# Redesigning a nanobody against a DUF4440 domain-containing protein

Target, a DUF4440 domain-containing protein from Alphaproteobacteria (possibly one domain of it): MSFTDRALAEIDGLHRVLQRWFRAEGERDPALVLAHFDPGYTMITTAGTLLTLDVFRAALPGFWGSRPGLVMEIGRETVIHASPGSAVLTYTERQHLNGAVTDRFSTVLMLDRGEAGPAWRHLQETMIA

Starting binder, a 120-residue nanobody: QVQLVETGGGLVQAGGSLRLSCAASGNNVSRFLYGWFRQAPGKQRELVAAINHNGDIDYADSVKGRFTISRDNTKGSVYLQMNSLKPEDTAVYYCAALDFNAPDPFDQYWGRGTQVTVSS

Predicted complex (target, then binder):
Amino acid sequence: MSFTDRALAEIDGLHRVLQRWFRAEGERDPALVLAHFDPGYTMITTAGTLLTLDVFRAALPGFWGSRPGLVMEIGRETVIHASPGSAVLTYTERQHLNGAVTDRFSTVLMLDRGEAGPAWRHLQETMIA
Amino acid sequence: QVQLVETGGGLVQAGGSLRLSCAASGNNVSRFLYGWFRQAPGKQRELVAAINHNGDIDYADSVKGRFTISRDNTKGSVYLQMNSLKPEDTAVYYCAALDFNAPDPFDQYWGRGTQVTVSS
């Protein structure tokens, strides 16, 4: 599979890992989540705040089981630019939790790590009204 | 609305101590992750210490053994005791909070920061 095919698949793949984490399912090992991220990972949240990997790592144990029953549905995965070693992708995310539905439209920069799989380098999420 | 206000910064000589305080106000503040972060001029902000609602603590390697984070949920306060201060600890120190149960769990609240200056 090409890097961009793996990057498209990685979007849903990470969300399966995160969904299980938020639901307290599977192995409670933060390294399994953190392995998806480049050491320089940053995220702009829907509130416009900047999250660094250090903050995410510190928060991750507290997220375990914090959203029982969470469903994250990924759609419209699209490569909008690719270069050797990197790609920019967009996707939608619908979350179901406690009878509520929220939607996001997101942009991600991923880096090619070969057989280690794509690494999330930067994410920006926008809440869909 | 959650609000965070830092106090306790100032000028101190190397080897000295300071205690930073963060007053948190708002709903559900006892269940938040709290962290102290710092940013020196020209550098990226970095995590110094974090404390979860259940008392789990994480420290940056550069401050282990010198800094201690604690919280007092009855006062809505978070503290950073900084001992054996070095000039490289000079930075603006920020209190931050994250509500694990918020609709966006990665959203954060930030204080305005307090300056810590360590002279040699």

Residues are numbered sequentially along each chain. The structures here are computed, not measured, and so is every verdict on binding, which reflects how a structure prediction model rated the interface.

The target site centres on a helical stretch, Asp54 to Phe63, flanked by strands and by loops around Thr46 and Arg67. Much of it is oily (Leu51, Val55, Phe56, Phe63), with charge at Asp54, Arg57, Arg67 and Arg104. The starting binder meets it mainly through its long CDR3 loop, helped by Leu33 in CDR1 and by framework residues Phe37 and Leu47.

Each step mutates the baseline, meaning the best design so far. Try guessing each answer before reading the solution.

## Step 1: Phenylalanine 106 to histidine

Problem: Phe106 lies in the binder's CDR3. Can a smaller, more polar ring replace it?

Solution: By the model, the mutant is far less likely to bind, so the baseline stays. Phe106 packs against the target's Met43, Leu51, Phe56 and Phe63, whereas the model finds no reliable placement for His106. Histidine's polarity probably suits these oily neighbours poorly.

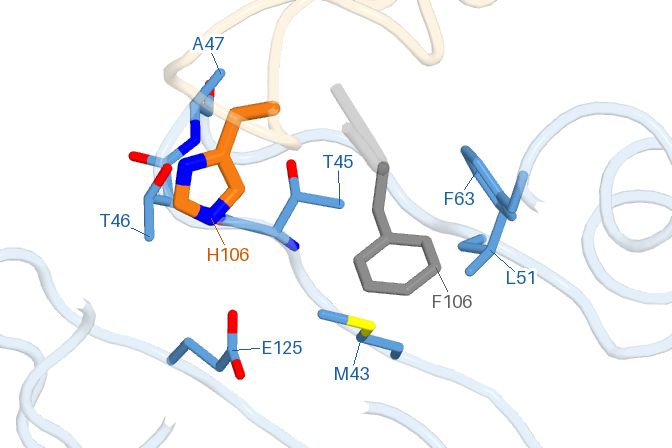
Phenylalanine 106 to histidine, with the old side chain gray, the new one orange and target residues blue, including Met43, Leu51 and Phe63. Only one of the repeated predictions is pictured each time, with dashes for its possible hydrogen bonds; some don't hold up in repeat predictions, and the text doesn't count them.

## Step 2: Glutamine 108 to glutamate

Problem: Gln108 sits at the end of CDR3. What happens if this neutral side chain gains a negative charge at nearly the same size?

Solution: The mutant comes out far behind in the prediction, and the baseline is unchanged. The side chain of Gln108 hydrogen-bonds to the backbone of the target's Leu50; with Glu108, the modelled complex is no longer dependable. Since size hardly changes, the added charge is the likely problem.

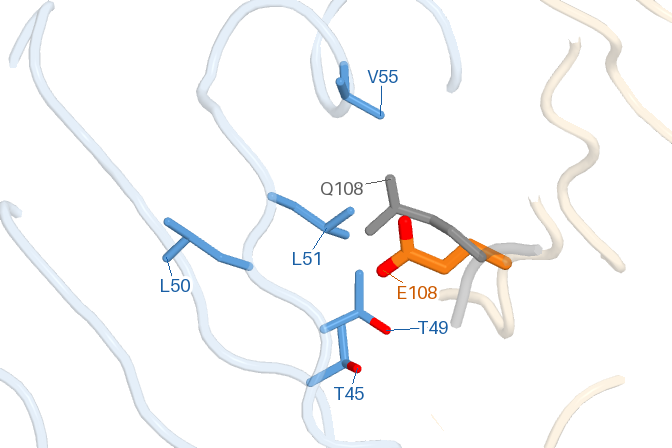
Glutamine 108 to glutamate, near target residues Thr49, Leu50 and Leu51.

## Step 3: Aspartate 58 to asparagine, asparagine 101 to aspartate, phenylalanine 106 to methionine

Problem: One mutation falls in CDR2 and two in CDR3. Does the set shift the balance?

Solution: Hardly: the mutant is about as likely to bind as the baseline, which is kept. Met106 holds all four of Phe106's target contacts, perhaps because it too is oily. Residues 58 and 101 make only marginal contact before and after. Elsewhere, binder Asn52 gains a hydrogen bond to the backbone of Ala58, while binder Asp104 loses its packing on Thr46 and its bond to that residue's backbone.

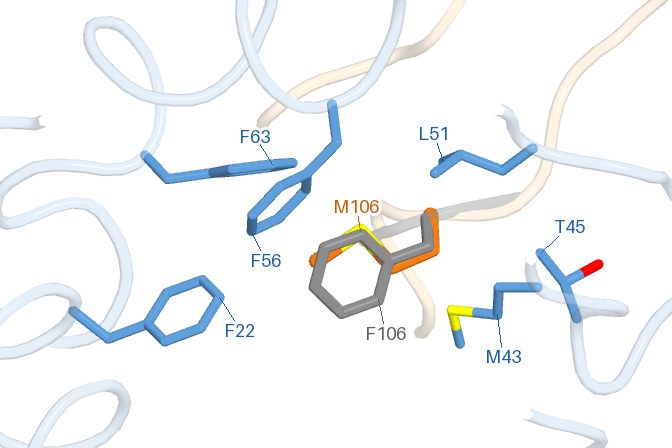
Phenylalanine 106 to methionine, near target residues Met43, Leu51, Phe56 and Phe63.

## Step 4: Leucine 98 to valine, aspartate 104 to glutamate

Problem: Both CDR3 mutations keep the character of the side chain, one oily and one acidic, but alter its length. Does length matter?

Solution: Not detectably for the pair, which the prediction places level with the baseline; the baseline stays. Val98 still packs on the target's Phe63. Asp104 hydrogen-bonds to Thr46 and sits near the like-charged Glu125, while Glu104 instead forms a salt bridge with the target's Arg104 and packs on Met127. One set of polar contacts may simply offset the other.

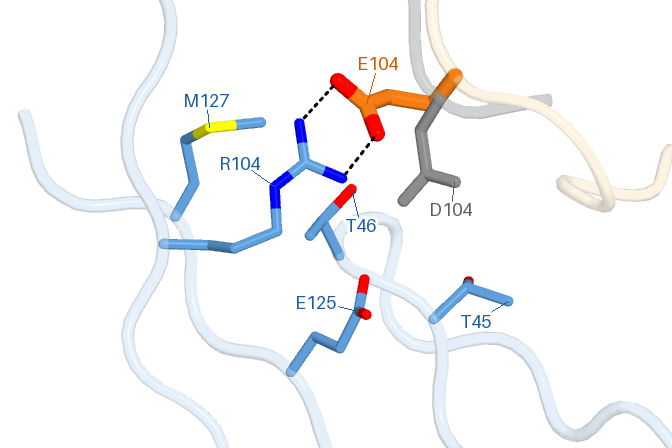
Aspartate 104 to glutamate, near target residues Thr46, Arg104, Glu125 and Met127.

## Step 5: Phenylalanine 106 to isoleucine

Problem: Position 106 is mutated alone again, this time to a side chain that is oily but not aromatic. Is oiliness enough?

Solution: It appears not to be. The mutant is far less likely to bind, by the model, and the baseline remains. Phe106's packing on Met43, Leu51, Phe56 and Phe63 gives way to a placement the model cannot pin down. Isoleucine's smaller, branched shape may fill this oily site less well.

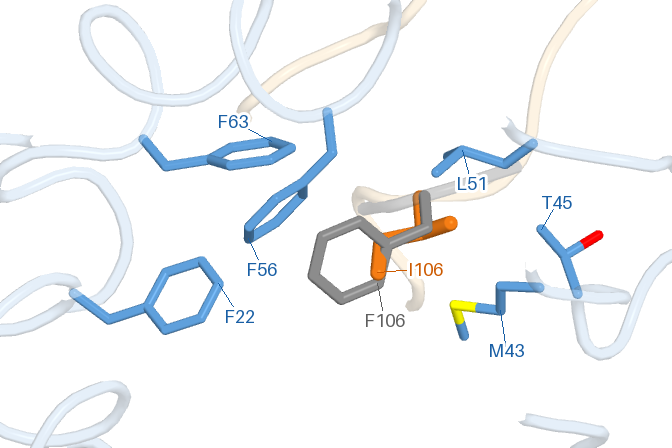
Phenylalanine 106 to isoleucine, near target residues Met43, Leu51, Phe56 and Phe63.

## Step 6: Aspartate 104 to leucine

Problem: Can an oily side chain stand in for the acidic one at this CDR3 position?

Solution: The mutant comes out behind in the prediction, so the baseline holds. Asp104's hydrogen bonds to Thr46 disappear. Leu104 packs on the target's Phe22 and Arg67, and its backbone bonds to the target's Arg104, but the whole pose moves and binder residues Leu33 and Pro105 lose packing. Leucine's side chain cannot replace the lost polar contacts, a plausible part of the cost.

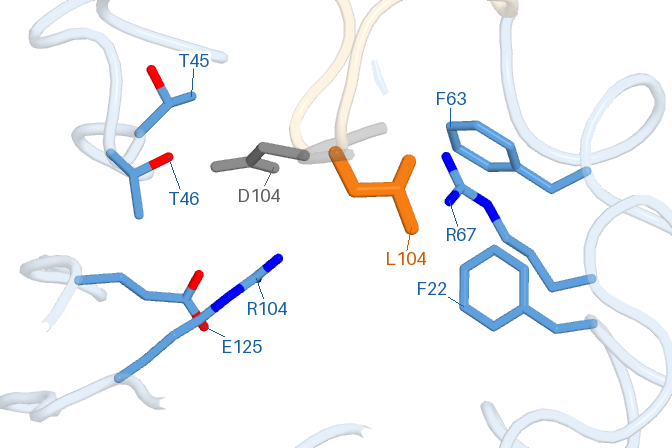
Aspartate 104 to leucine, near target residues Phe22, Thr46, Arg67 and Arg104.

## Step 7: Proline 105 to aspartate, phenylalanine 106 to aspartate, aspartate 107 to asparagine

Problem: Three neighbours in CDR3 change together. Can this stretch become more polar?

Solution: The triple mutant is far less likely to bind, by the model, leaving the baseline in place. Previously, Pro105 packs on Phe63 and Arg67, Phe106 fills its oily surroundings, and Asp107 hydrogen-bonds to Thr45 and the backbone of Ala47. None of these contacts can be read with confidence afterwards. Placing charge among oily residues is a likely factor, but the mutations are not separated.

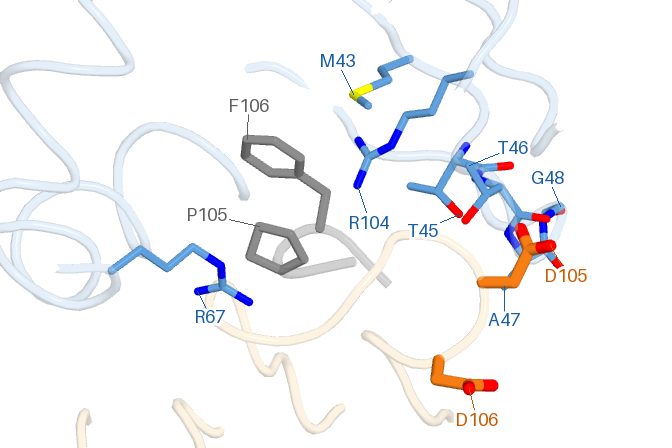
Proline 105 and phenylalanine 106, both to aspartate, near target residues Met43, Thr45 and Arg67.

## Step 8: Aspartate 58 to asparagine, proline 103 to tyrosine

Problem: CDR2 loses a charge and CDR3 gains a large aromatic ring. Does the extra surface help?

Solution: This pair comes out behind in the prediction, and the baseline is retained. Tyr103 does gain contacts, packing on the target's Thr102 and bonding through its backbone to Arg104, while residue 58 still only grazes Ala58. Binder Leu98, however, loses its packing on Phe63. Tyrosine's bulk may disturb the loop, though the contacts don't prove it.

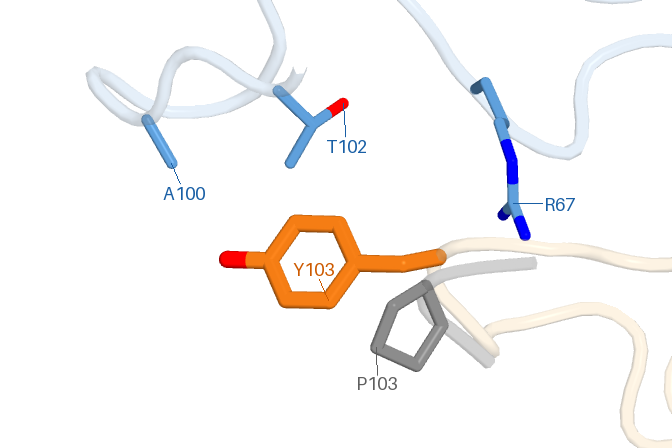
Proline 103 to tyrosine, near target residues Arg67, Ala100 and Thr102.

## Step 9: Leucine 33 to threonine

Problem: Leu33 is the oily CDR1 residue facing the target's helix. Will a smaller, more polar side chain do?

Solution: By the model, the mutant is less likely to bind; the baseline carries on. Leu33 packs on Ala59, but Thr33 only brushes Ala58, and binder Leu98 lets go of Phe63. New contacts from Arg45, Leu47 and Trp110 evidently don't compensate. Threonine probably offers too little oily surface here.

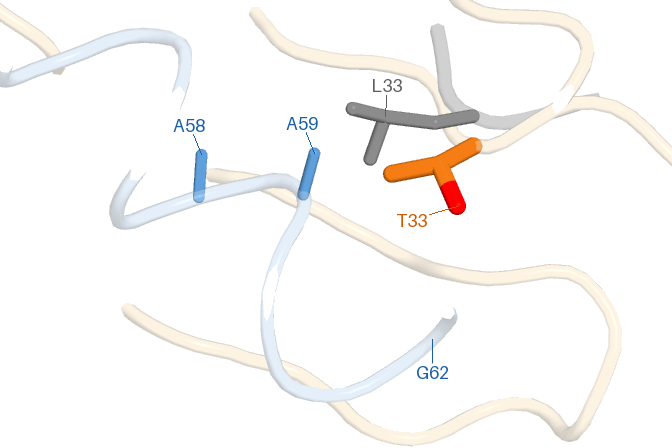
Leucine 33 to threonine, near target residues Ala58, Ala59 and Gly62.

## Step 10: Asparagine 101 to serine, aspartate 107 to threonine, glutamine 108 to glutamate

Problem: The glutamate from Step 2 returns with two other CDR3 mutations. Does the company change its effect?

Solution: The trio comes out far behind in the prediction, and the baseline stands. Asp107's bonds to Thr45 and Ala47, and Gln108's to Leu50, have no dependable replacement. Glutamate 108 alone gave a similarly large drop, so its charge may account for much of this one; the other two mutations remain untested on their own.

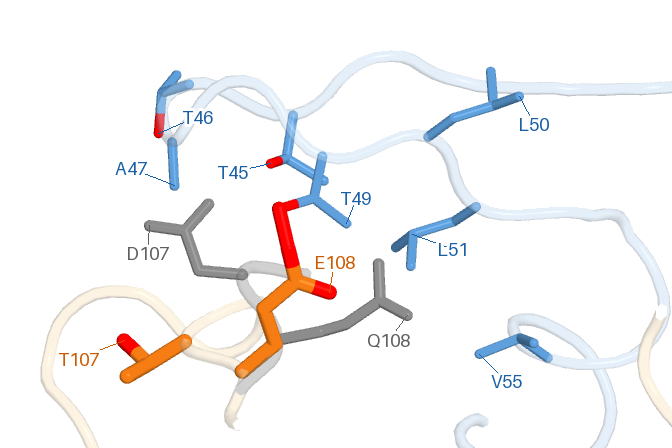
Glutamine 108 to glutamate and aspartate 107 to threonine, near target residues Thr45, Ala47 and Leu50.

## Step 11: Leucine 98 to glutamate, phenylalanine 100 to tyrosine

Problem: Two CDR3 residues that face the target's Phe63 become more polar. Is that tolerated?

Solution: The double mutant is far less likely to bind, by the model, so the baseline is not replaced. Leu98 packs on Phe63; Phe100 packs on Ala59, Gly62 and Phe63, with a backbone hydrogen bond to Arg67. No trustworthy pose remains. A charged glutamate beside Phe63 is a reasonable suspect, but tyrosine's share is unknown.

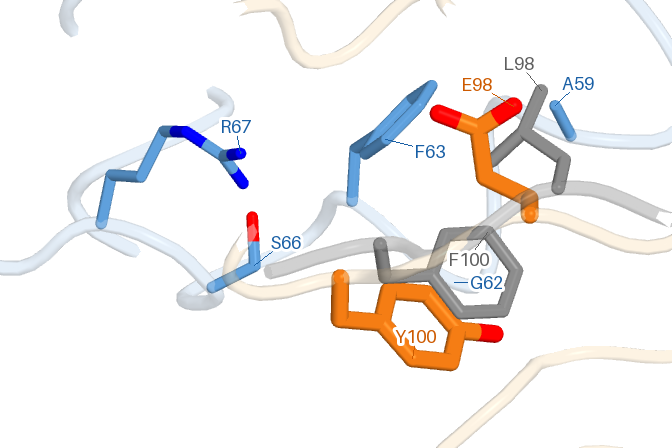
Phenylalanine 100 to tyrosine and leucine 98 to glutamate, near target residues Ala59, Gly62 and Phe63.

## Step 12: Phenylalanine 100 to leucine

Problem: What if residue 100 stays oily but becomes smaller and loses its ring?

Solution: The mutant comes out ahead in the prediction and becomes the new baseline. Leu100 gives up Ala59 but keeps Gly62, Phe63 and the backbone bond to Arg67. In CDR2, Asp56 now packs on Pro61 and Asp58 on Ala58. Binder Asp104 also moves out of its unfavourable proximity to Glu125. The smaller side chain may let the neighbouring loops settle better.

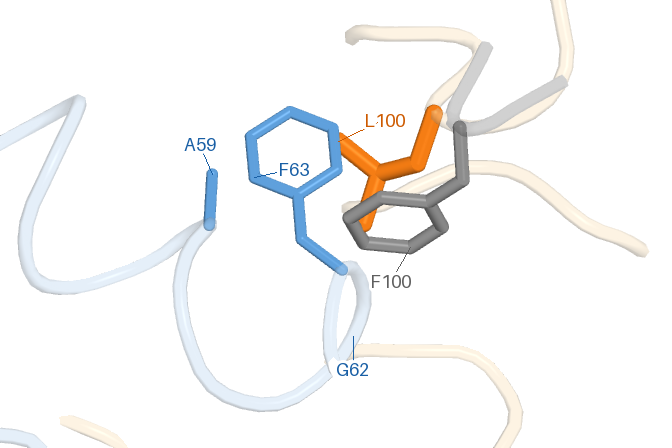
Phenylalanine 100 to leucine, near target residues Ala59, Gly62 and Phe63.

## Step 13: Valine 29 to proline, aspartate 58 to glutamate, aspartate 107 to lysine

Problem: These mutations touch CDR1, CDR2 and CDR3 in turn. What do they do together?

Solution: Together they are more likely to bind, by the model, and are carried forward. Residue 29 has no lasting target contact either way. Asp58's salt bridge with Arg57 gives way to Glu58 packing on Pro61, and Lys107 only skims Thr49. Framework residues Phe37 and Leu47 gain packing, yet Leu33 loses Ala59 and two backbone bonds to Arg67 vanish. The contacts don't explain the gain, nor which mutation earns it.

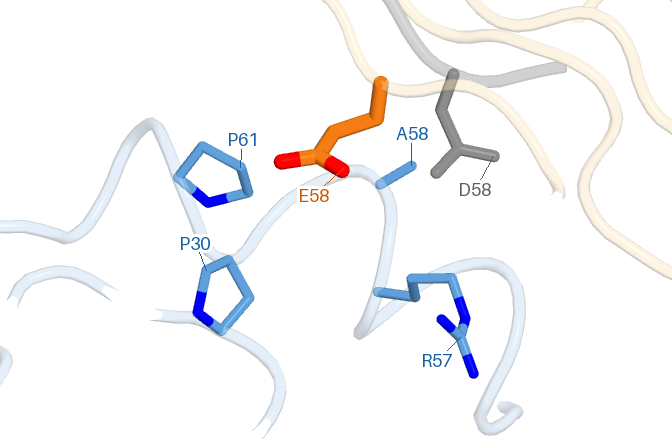
Aspartate 58 to glutamate, near target residues Arg57, Ala58 and Pro61.

## Step 14: Glutamate 58 to tyrosine, aspartate 104 to arginine

Problem: An acid in CDR2 becomes a large aromatic, and an acid in CDR3 becomes a base. How does the interface respond?

Solution: The pair comes out ahead in the prediction and forms the new baseline. Tyr58 packs on Asp54, Arg57 and Ala58, where Glu58 reached only Pro61. Arg104 trades a bond to Thr49 for one to the backbone of Thr46, and packs on Met127. The pose shifts, with binder Arg31 now bonding to the backbone of Gly62 and Leu33 regaining Ala59. Larger side chains plausibly cover more of the target, but credit is shared.

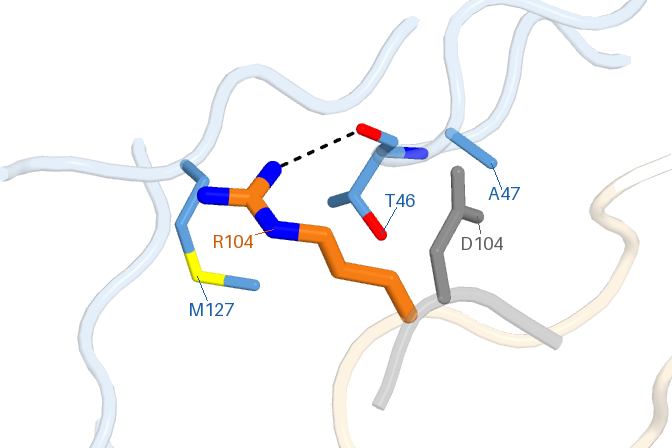
Aspartate 104 to arginine, near target residues Thr46, Ala47 and Met127.

## Step 15: Aspartate 56 to tyrosine, phenylalanine 106 to tyrosine

Problem: Does tyrosine also work at position 56 in CDR2 and position 106 in CDR3?

Solution: Not as a pair: the mutant is far less likely to bind, by the model, and the baseline stays. Asp56 packs on Pro61, while Phe106 now packs on Thr45, Leu51, Ala59 and Phe63 and bonds through its backbone to Thr49. Neither new side chain is placed reliably. Tyrosine's added polarity at 106 may hurt, but the pair leaves this open.

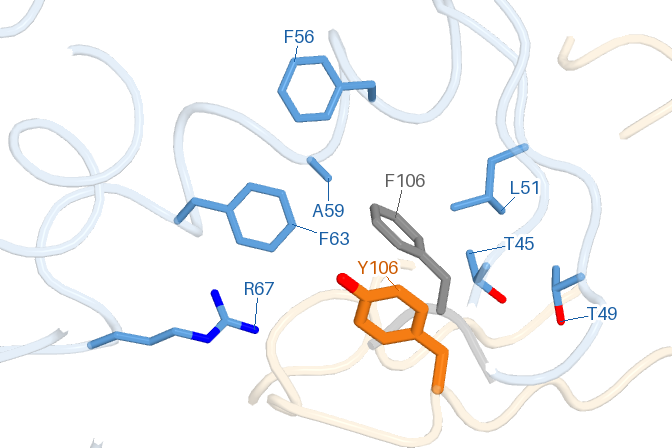
Phenylalanine 106 to tyrosine, near target residues Thr45, Leu51, Ala59 and Phe63.

## Step 16: Aspartate 56 to arginine, alanine 102 to proline

Problem: CDR2 swaps a negative charge for a positive one, and CDR3 gains a proline. Can the interface absorb both?

Solution: The double mutant comes out far behind in the prediction; the baseline is kept. Arg56 still packs on Pro61. Pro102 exchanges packing on Arg67 for packing on Phe22 and a backbone bond to Arg67. The pose shifts, costing Arg31 its contacts with Gly62 and Ser66, though other contacts appear. The tally doesn't account for so large a drop.

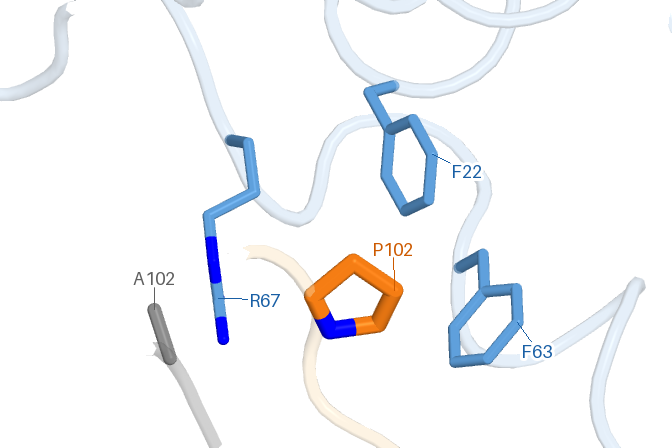
Alanine 102 to proline, near target residues Phe22, Phe63 and Arg67.

## Step 17: Tyrosine 58 to aspartate, alanine 102 to glutamate

Problem: Position 58 returns to its original aspartate while residue 102 in CDR3 becomes acidic. What follows?

Solution: By the model, this mutant is far less likely to bind, and the baseline survives. Asp58 makes a salt bridge with Arg57 but gives up Tyr58's packing on Asp54, Arg57 and Ala58. Glu102 loses Ala102's contact with Arg67. The pose shifts, and Arg31 and Leu33 lose contacts too. Losing tyrosine's larger surface may contribute, but the two mutations can't be told apart.

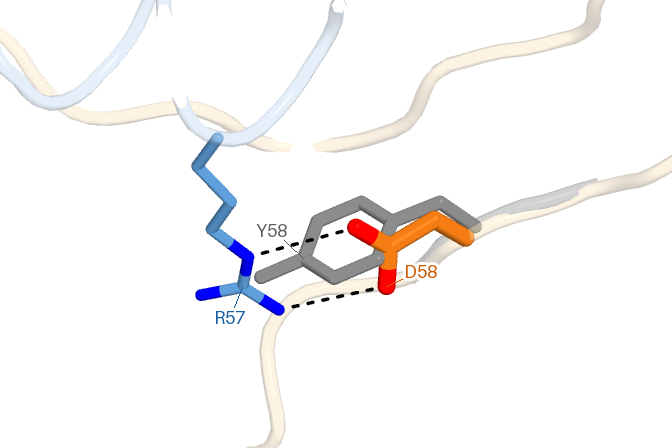
Tyrosine 58 to aspartate, near target residue Arg57.

## Step 18: Aspartate 56 to glutamine, leucine 100 to isoleucine, phenylalanine 106 to leucine

Problem: One CDR2 charge is removed, and two oily CDR3 residues are exchanged for other oily ones. Is that gentle enough?

Solution: The triple mutant comes out far behind in the prediction, so the baseline is unchanged. Contacts from Asp56 to Pro61, from Leu100 to Ala59 and Phe63, and from Phe106 to its oily neighbours all lose a dependable model. Leucine's smaller size at 106 may matter, but no single mutation can be blamed.

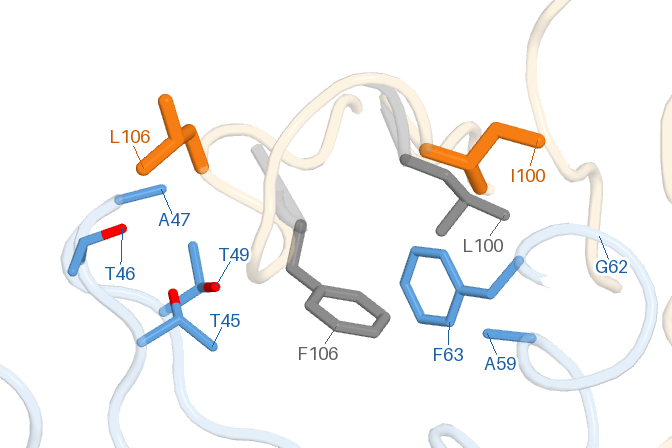
Phenylalanine 106 to leucine and leucine 100 to isoleucine, near target residues Thr45, Ala59 and Phe63.

## The best design and its lessons

The overall best is the design from Step 14, predicted to be far ahead of the start. It carries Pro29, Tyr58, Leu100, Arg104 and Lys107: QVQLVETGGGLVQAGGSLRLSCAASGNNPSRFLYGWFRQAPGKQRELVAAINHNGDIYYADSVKGRFTISRDNTKGSVYLQMNSLKPEDTAVYYCAALDLNAPRPFKQYWGRGTQVTVSS

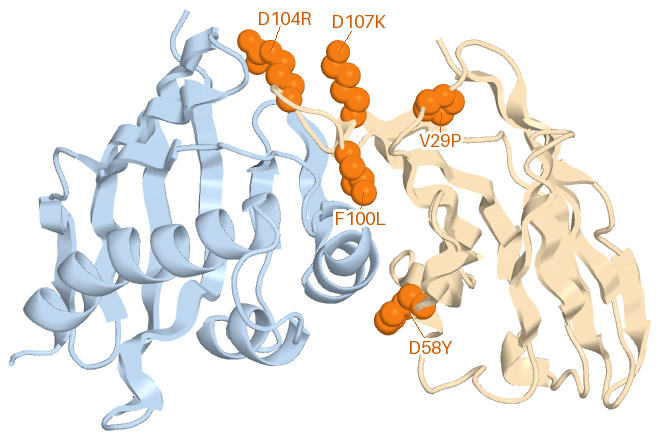
The whole complex, with the target pale blue, the binder pale orange and side chains that differ from the start shown as orange spheres.

The predictions favor an oily centre in CDR3. Position 106 wants phenylalanine: histidine and isoleucine each fail alone, and only methionine, within a set, holds level. Position 100 favors leucine over phenylalanine. Leucine at 33 beats threonine against the helix.

Around that centre, polarity must be placed with care. Position 108 favors neutral glutamine, and glutamate there is best avoided. Position 104 favors a side chain with polar reach: leucine falls behind, glutamate holds level in a pair, and arginine belongs to a winning pair. Tyrosine at 58 looks useful for covering Asp54, Arg57 and Ala58, though it was never tested alone.

Some advice stays tentative. Every change to Asp56 or Ala102 came within a far weaker set, so keeping both is the cautious choice. The benefit of Pro29 and Lys107 is likewise unseparated. Whether any of these designs truly binds is still unknown.